# Designing an antibody Fv against a Planctomycetota protein

The target is a Planctomycetota protein, or possibly one domain of it, annotated as "Signal peptide prediction".

Target sequence: MRIIRYLWASPYTALGCLVGATALATGGSGKLVDGVWEFHGGAAVRFLNRLPLPNVAAITLGHSVIGRTAQALEDTRSHERVHVRQFERWGFFMGPAYLGCSVVLWLRGRDYYRDNPFEREAYAKQ

Starting Fv, numbered sequentially along each chain: VH: QVQLQESGPGLVKPSETLSLTCSVSGASLSDASWIWIRQPAGKGLEWIGRFSIYVKPYYNPSLRSRVTMSVDTSKNQFSLKLTSVTAADTAVYYCARDESPYYLGPGLDYWGQGTLVTVSS VL: DIQMTQSPATLSASVGDRVSITCRASQSVYEFLAWYQQKPGKAPKLLIYKADTLESGVPSRFSGSGSGSEFTLTISSLQPDDFAIYYCQQYYDYPRTFGQGTKVEIK

Computed backbone of the complex, before any changes:
């Protein structure tokens, strides 16, 4: 059950932990919270600054979360845990599914973040 | 055009609760974060708290035990309550908009005109 | 809390002078810094956000620079309308915090 979910989401967890390792090497911190690795500070802030997302406090990659600060991780924990469950359902398909929805919304003149079904679910269930 | 207007009693007795409301026109509360800030006479600005429908409310640790923010979406208003007030809480209170409804916004682009609240017997 | 320290506390200058106000953060706030102008009896007005981006309607004589923990607001040619108190504010982390302010006085 939990092992299958971890394996299914593991490509993204690996990416998140790689970013997390760079945070740790550059003065950031990381810890395990309820089966999810949370990282903040250091190079993670520069990583977040380069994303094509609105000024987000944190982002989820599989069973890892990258946040700007410890307070940002705390403030968004419920929201980002919905995304963890989405990664558990969609596995490696989560990236294409999320981006595909955003592209369709953008082409229709809609808000590619706010109207994205994955983000709407996260805000509804947080 | 976005406009914010503070309202509430200008005089509050010590130990009672300060209660203020900010009325918003020209924007929906769901489109931004909504902020309370105060400024004692002749002093600097103190950030009180943030409300957004997308992010858990956050209150300044220095005031957290006494502060509550609430919202009335049907009236497009948000409110501040500060309990157990003292003379130190006398200040001009501002409501303001942070353009992003998420964690980071580009600054406080719209402010109310401010309302003076005096705490005195 | 991230402490924001402004200098000088008071700045006296003549119309036409180039003036600069410095804001220092107790830790890196990257580019997430805003500058506000406040005139007596009025609410603060946003001048600059993201350290160097002018808010719409702000005269081009205002400019911002810096990143990380040290920032500067510059007025290239001081005008009588610029007599006010200026505040920096970090919006990198919570709670948001302001500098103590710099009063710009016209000689």

All structures and outcomes here are computed, and binding was never measured.

## 1. What does VH L104P do?

VH L104, in CDR-H3, rests against target N55 and R68. With proline there, the candidate underperforms the starting design in silico by a wide margin and is dropped. The complex can no longer be modelled reliably. Proline restricts the backbone and lacks an amide hydrogen, which may not suit this part of the loop.

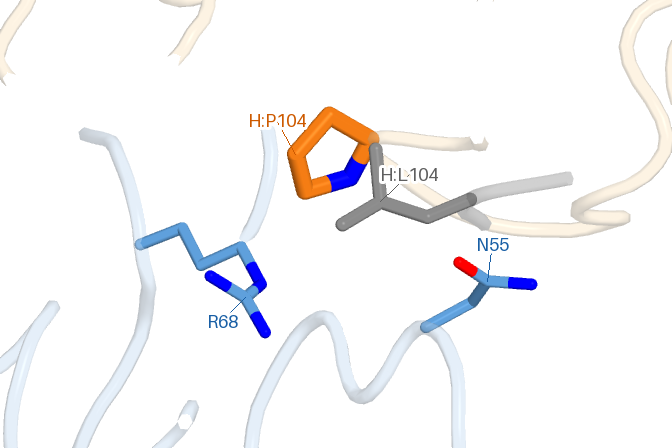
VH L104P near target N55 and R68, with the old side chain gray, the new one orange and target residues blue. The close-ups each come from a single predicted structure, whose polar contacts are dashed; the text counts only contacts that most of the models share.

## 2. How does VL F32Q fare?

VL F32, in CDR-L1, only grazes target N49, N55 and R68. Glutamine is predicted to be tolerated but brings no gain, so F32 stays. Q32 makes no lasting contact with the target, which suggests the ring's light touch contributes little at this stage.

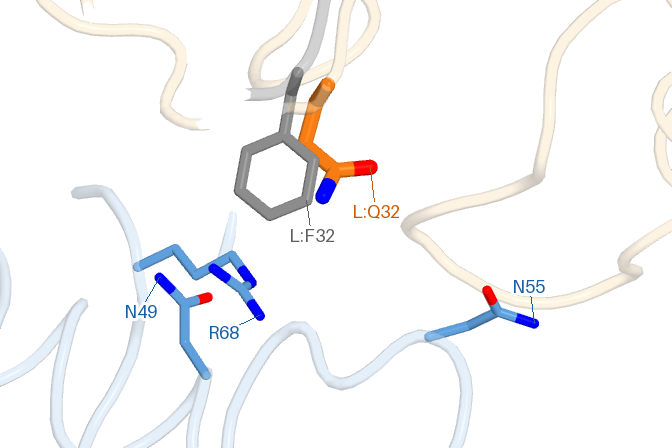
VL F32Q with target N49, N55 and R68.

## 3. What follows from VH L104N?

The leucine lying against target N55 and R68 becomes a polar residue of similar size. The predicted effect is negative, and leucine remains. No dependable binding mode emerges, leaving no new contacts to inspect. In this version of the interface, leucine's nonpolar surface may help seat the loop.

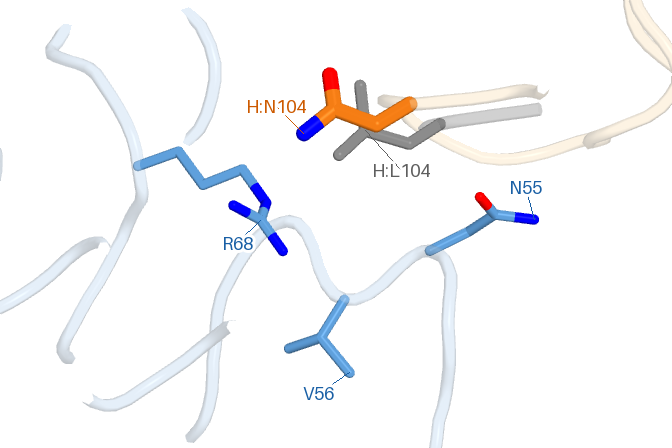
VH L104N with target N55, V56 and R68.

## 4. What is the effect of VL D93N?

VL D93, in CDR-L3, touches target T69 and hydrogen-bonds to it. The asparagine candidate is expected to be a weaker binder and is set aside. Its placement on the target is uncertain. Asparagine keeps the shape but swaps a charged oxygen for an amide group, so the short carboxylate may be a better partner for T69.

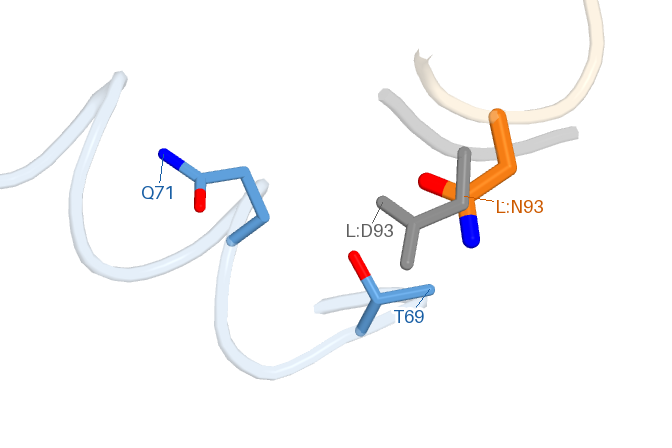
VL D93N with target T69 and Q71.

## 5. What comes of VL Y92F?

VL Y92, in CDR-L3, lies against target V45 and T69 and hydrogen-bonds to the backbone of target R68. Removing its hydroxyl is computed to be favorable, and this becomes the best design so far. F92 keeps the V45 and T69 contacts but gives up the hydrogen bond. Shielding the hydroxyl from water may have cost more than that bond repaid.

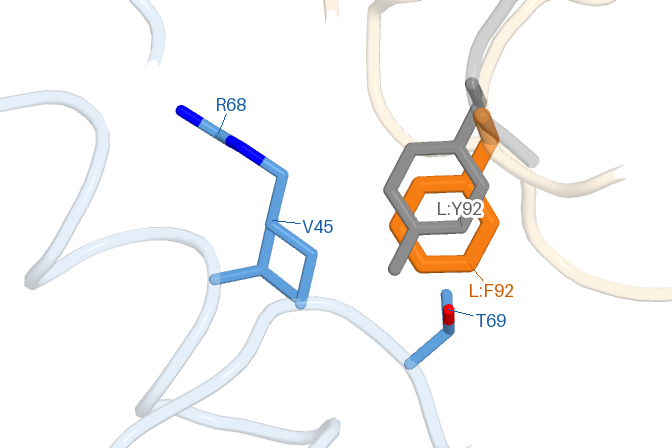
VL Y92F with target V45, R68 and T69.

## 6. How does VL E55Q compare?

VL E55, in CDR-L2, has no persistent contact with the target. Neutralizing it leaves the prediction essentially unchanged, and the mutation is not retained. Q55 does not engage the target either, so the charge here probably matters little to the interface.

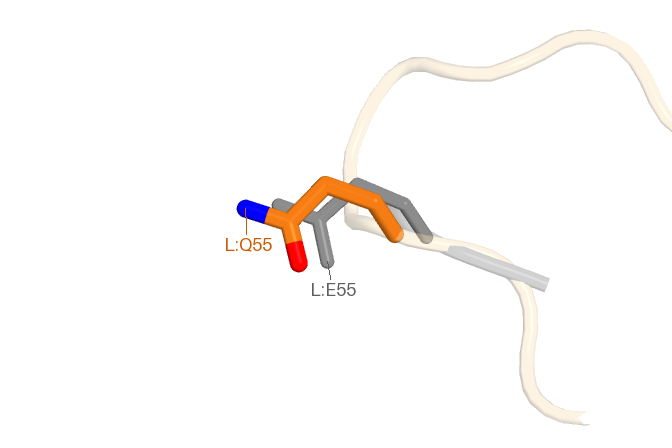
VL E55Q, with no target residue near enough to draw.

## 7. What happens with VH P101Y?

VH P101, in CDR-H3, just brushes target R114. The tyrosine candidate outperforms the best design so far in silico and takes its place.

Y101 has only glancing contact with target A57, D75 and Q126, but the Fv settles into a different position. VH Y102 gains a backbone-to-backbone hydrogen bond with target A57 and contact with target H79, while VL K50 hydrogen-bonds to target N55. Lost are the VH D31 salt bridge to target R114, the VH Y102 contact with target Y113 and the VH Y103 hydrogen bond to target T69. The benefit may come more from freeing the loop of proline than from adding a ring.

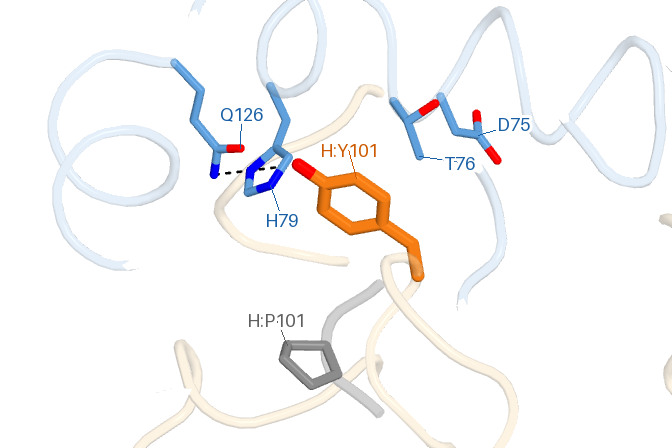
VH P101Y with target D75, T76, H79 and Q126, the old binder overlaid on the new pose.

## 8. What does VH Y54R bring?

VH Y54, in CDR-H2, now leans on target Q126. Arginine is computed to be about neutral, so tyrosine stays. R54 lies against target Y123 and makes a backbone hydrogen bond with Q126, while VL F32 picks up contact with target N49. The new arrangement appears to be an even trade for the old.

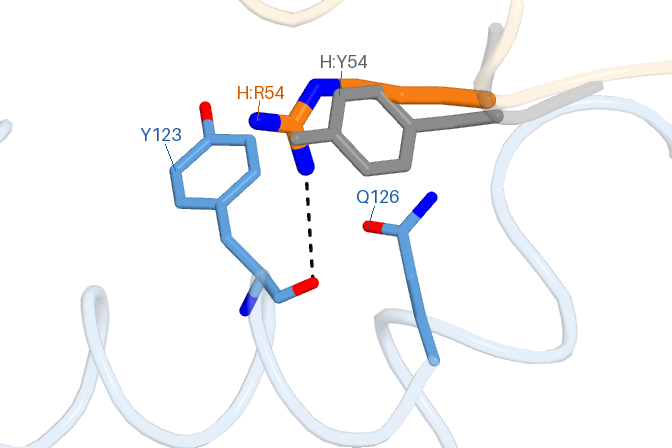
VH Y54R with target Y123 and Q126.

## 9. How does VL F92Y fare?

This mutation returns the hydroxyl to the ring touching target V45 and T69. It is predicted to be highly damaging, and F92 is kept. Y92 holds both contacts and regains the hydrogen bond to the target R68 backbone, and VH Y101 meets target R114. However, the hydrogen bonds from VH Y102 to target A57 and from VL K50 to target N55 disappear. Satisfying the hydroxyl may be at odds with a better fit elsewhere.

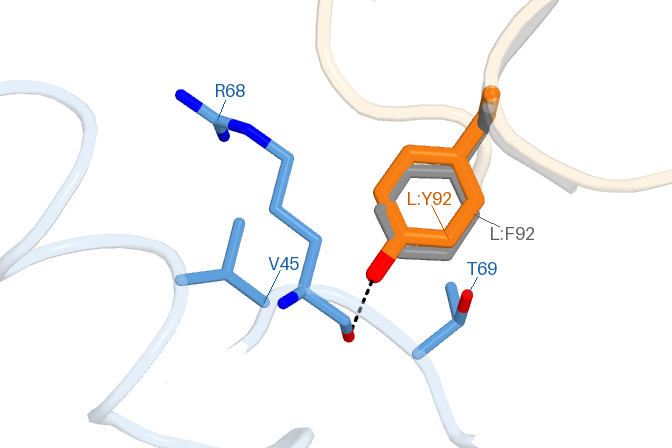
VL F92Y with target V45, R68 and T69.

## 10. What do VL E31Q and VL F92M do together?

VL E31, in CDR-L1, hydrogen-bonds to target N49, and VL F92 sits against target V45 and T69. The double mutant is expected to be a much weaker binder, and neither mutation is carried forward. It yields no trustworthy model of the complex. Losing the charge, trading a rigid ring for a flexible chain, or both could be responsible.

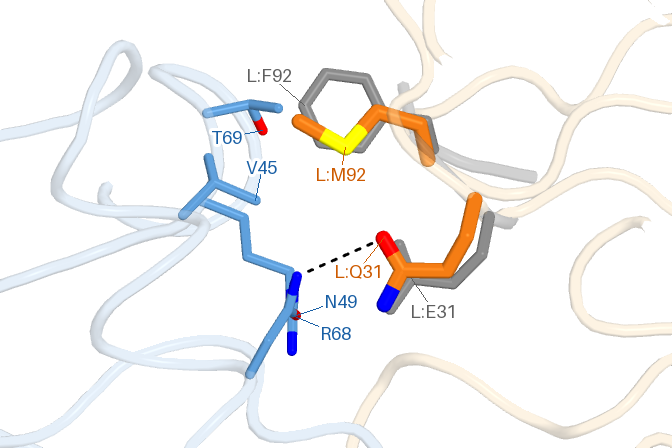
VL E31Q and VL F92M with target V45, N49, R68 and T69.

## 11. What is the effect of VH Y103H?

VH Y103, in CDR-H3, contacts target N55 and V56. Histidine is predicted to be tolerated, with no clear advantage, so Y103 remains. H103 instead meets target P54 and Y113 and hydrogen-bonds to target Y123. The site seems able to accommodate either polar aromatic ring.

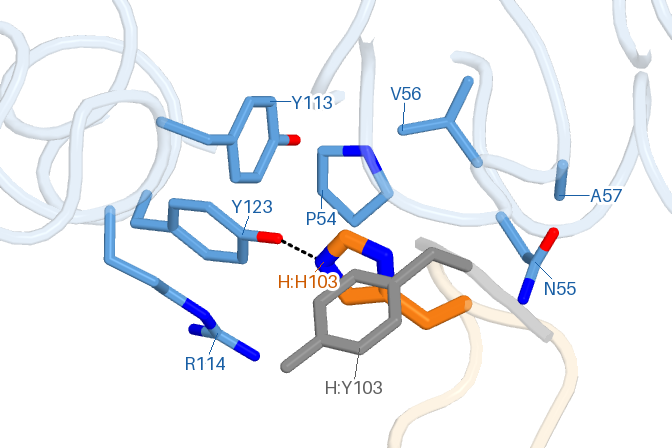
VH Y103H with target P54, N55, V56, A57, Y113, R114 and Y123.

## 12. What follows from VH S100T with VH Y101V?

In CDR-H3, S100 makes no regular target contact, and Y101 skims target A57, D75 and Q126. The pair is predicted to be advantageous, and both mutations enter the best design so far. T100 still does not engage the target, but V101 fits against D75, and VH L104 gains contact with A57. Compact β-branched side chains may steady the loop and let it sit closer, though neither mutation can be credited alone.

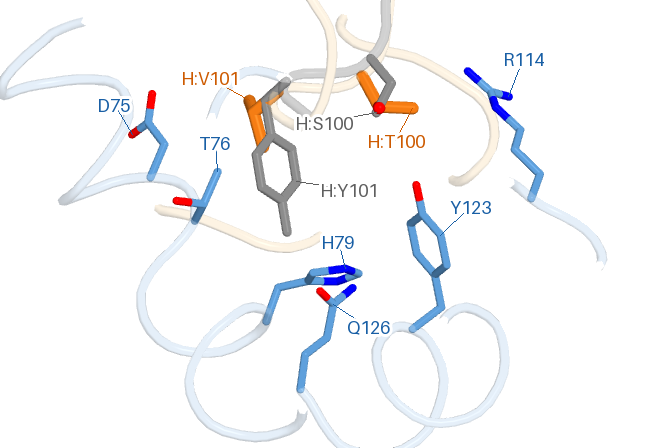
VH S100T and VH Y101V with target D75, T76, H79, R114, Y123 and Q126.

## 13. What comes of VH V55Y?

VH V55, in CDR-H2, sits against target D75. Tyrosine is computed to be unfavorable and is not adopted.

Y55 contacts target T76 instead, and the Fv moves. VH Y54 gains contact with target Y123 and a backbone hydrogen bond with target Q126, and VH Y102 reaches target P54. But Y102 loses T76 and its backbone bond to target A57, and VH V101 leaves D75. The larger ring probably crowds CDR-H3 out of place.

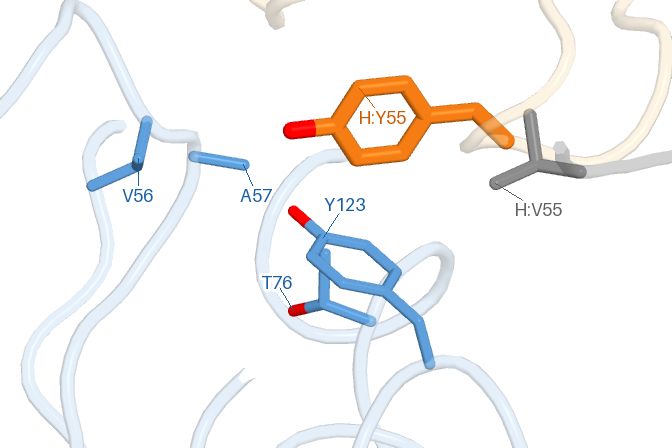
VH V55Y with target V56, A57, T76 and Y123, the old binder overlaid on the new pose.

## 14. How does VL D93E compare?

The aspartate that touches and hydrogen-bonds to target T69 grows by one methylene. This candidate underperforms in silico, so D93 stays. E93 scarcely reaches T69 and lacks the hydrogen bond. VH Y103 gains contact with target N55, but the salt bridge from VH K56 to target E74 breaks. Since the charge is unchanged, side-chain length appears to matter too.

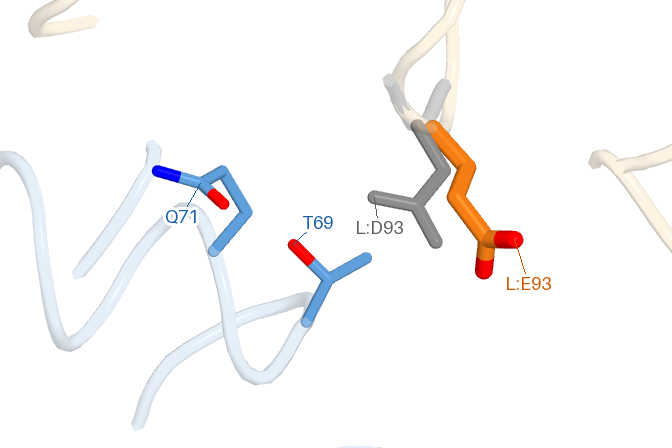
VL D93E with target T69 and Q71.

## 15. What does VH L104P do in the current design?

VH L104 now contacts target A57 and R68 and shares a backbone-to-backbone hydrogen bond with target N55. The predicted effect is strongly negative, and the candidate is discarded.

P104 has no stable hold on the target. Its CDR-H3 neighbors also let go: V101 of target D75, Y102 of the target A57 backbone and Y103 of target P54. VH Y54 gains contact with target Y123 and a backbone hydrogen bond with target Q126. Proline's ring and missing amide hydrogen likely prevent the backbone pairing and unsettle the loop.

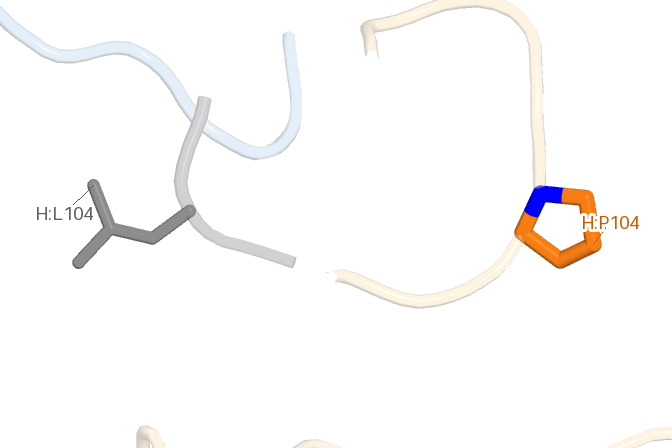
VH L104P, the old binder overlaid on the new pose, with no target residue near enough to draw.

## 16. What happens with VL D93L?

A nonpolar side chain replaces the aspartate hydrogen-bonded to target T69. The result is expected to be a far weaker binder, and aspartate is retained. L93 still touches T69, but its side chain cannot hydrogen-bond. VH K56 also loses its salt bridge to target E74, VH V101 parts from target D75, and VH Y103 from target P54. Together with D93N and D93E, this suggests that a short acidic residue here helps align the wider interface.

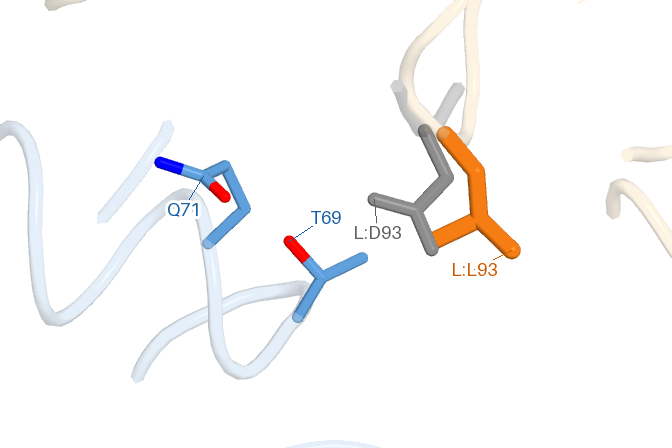
VL D93L with target T69 and Q71.

## 17. How does VH L104N fare in the current design?

The leucine being replaced touches target A57 and R68 and pairs with the backbone of target N55. Asparagine is predicted to be tolerated this time, though without benefit, so leucine stays. N104 preserves the backbone bond and the R68 contact, while the A57 contact and the VH K56 salt bridge to target E74 are lost. The contrast with candidate 3 suggests that this side chain matters less once the loop is anchored through its backbone.

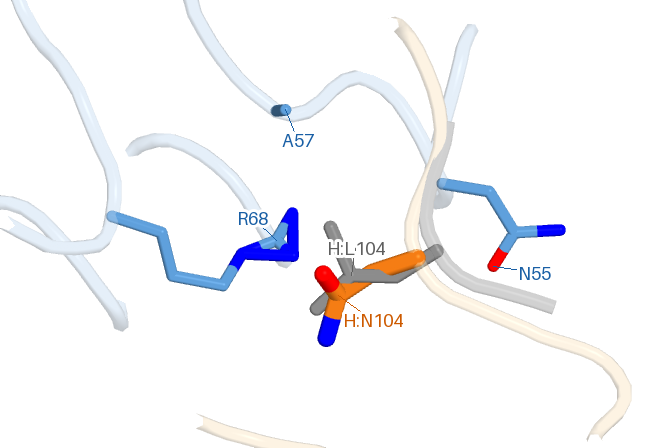
VH L104N with target N55, A57 and R68.

## The best design

Candidate 12 is the best overall, carrying VH S100T, VH P101V and VL Y92F. It far outperforms the starting design in silico, and its interface is modelled with confidence.

Final sequence: VH: QVQLQESGPGLVKPSETLSLTCSVSGASLSDASWIWIRQPAGKGLEWIGRFSIYVKPYYNPSLRSRVTMSVDTSKNQFSLKLTSVTAADTAVYYCARDETVYYLGPGLDYWGQGTLVTVSS VL: DIQMTQSPATLSASVGDRVSITCRASQSVYEFLAWYQQKPGKAPKLLIYKADTLESGVPSRFSGSGSGSEFTLTISSLQPDDFAIYYCQQYFDYPRTFGQGTKVEIK

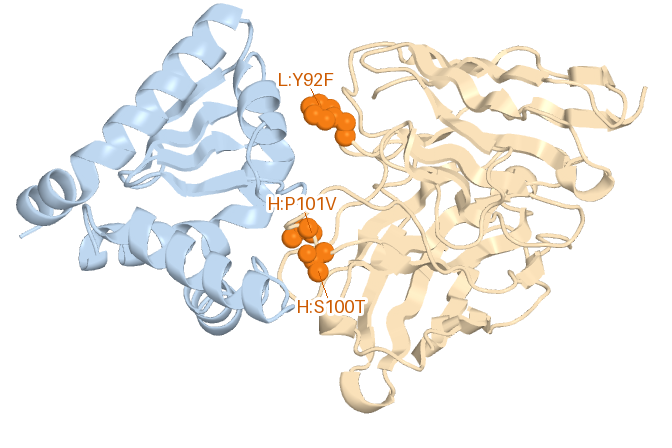
The whole final complex, with the target pale blue, the binder pale orange and side chains that differ from the start as orange spheres.

## What this target wants from a binder

The predictions favor a CDR-H3 that pairs with the backbone of a target loop, VH Y102 with A57 and VH L104 with N55. Y102 also contacts target T76, H79, Y123 and Q126, while VH Y103 covers target P54, V56, Y113 and R114. VH 103 accepts histidine, and VH 104 accepts asparagine in the final setting. Compact valines at VH 55 and 101 suit the surface at target D75, with V101 tested only alongside T100.

Salt bridges link VH R50 to target D75, VH K56 to target E74 and VH E99 to target R114, although these binder positions were never varied.

On VL, the predictions favor phenylalanine at 92, against target V45 and T69, and aspartate at 93, hydrogen-bonded to T69. VL E31 and K50 add hydrogen bonds to target N49 and N55, respectively.

They disfavor proline at VH 101 or 104, a bulky ring at VH 55, tyrosine at VL 92, the combination of VL E31Q and F92M, and neutral or longer side chains at VL 93.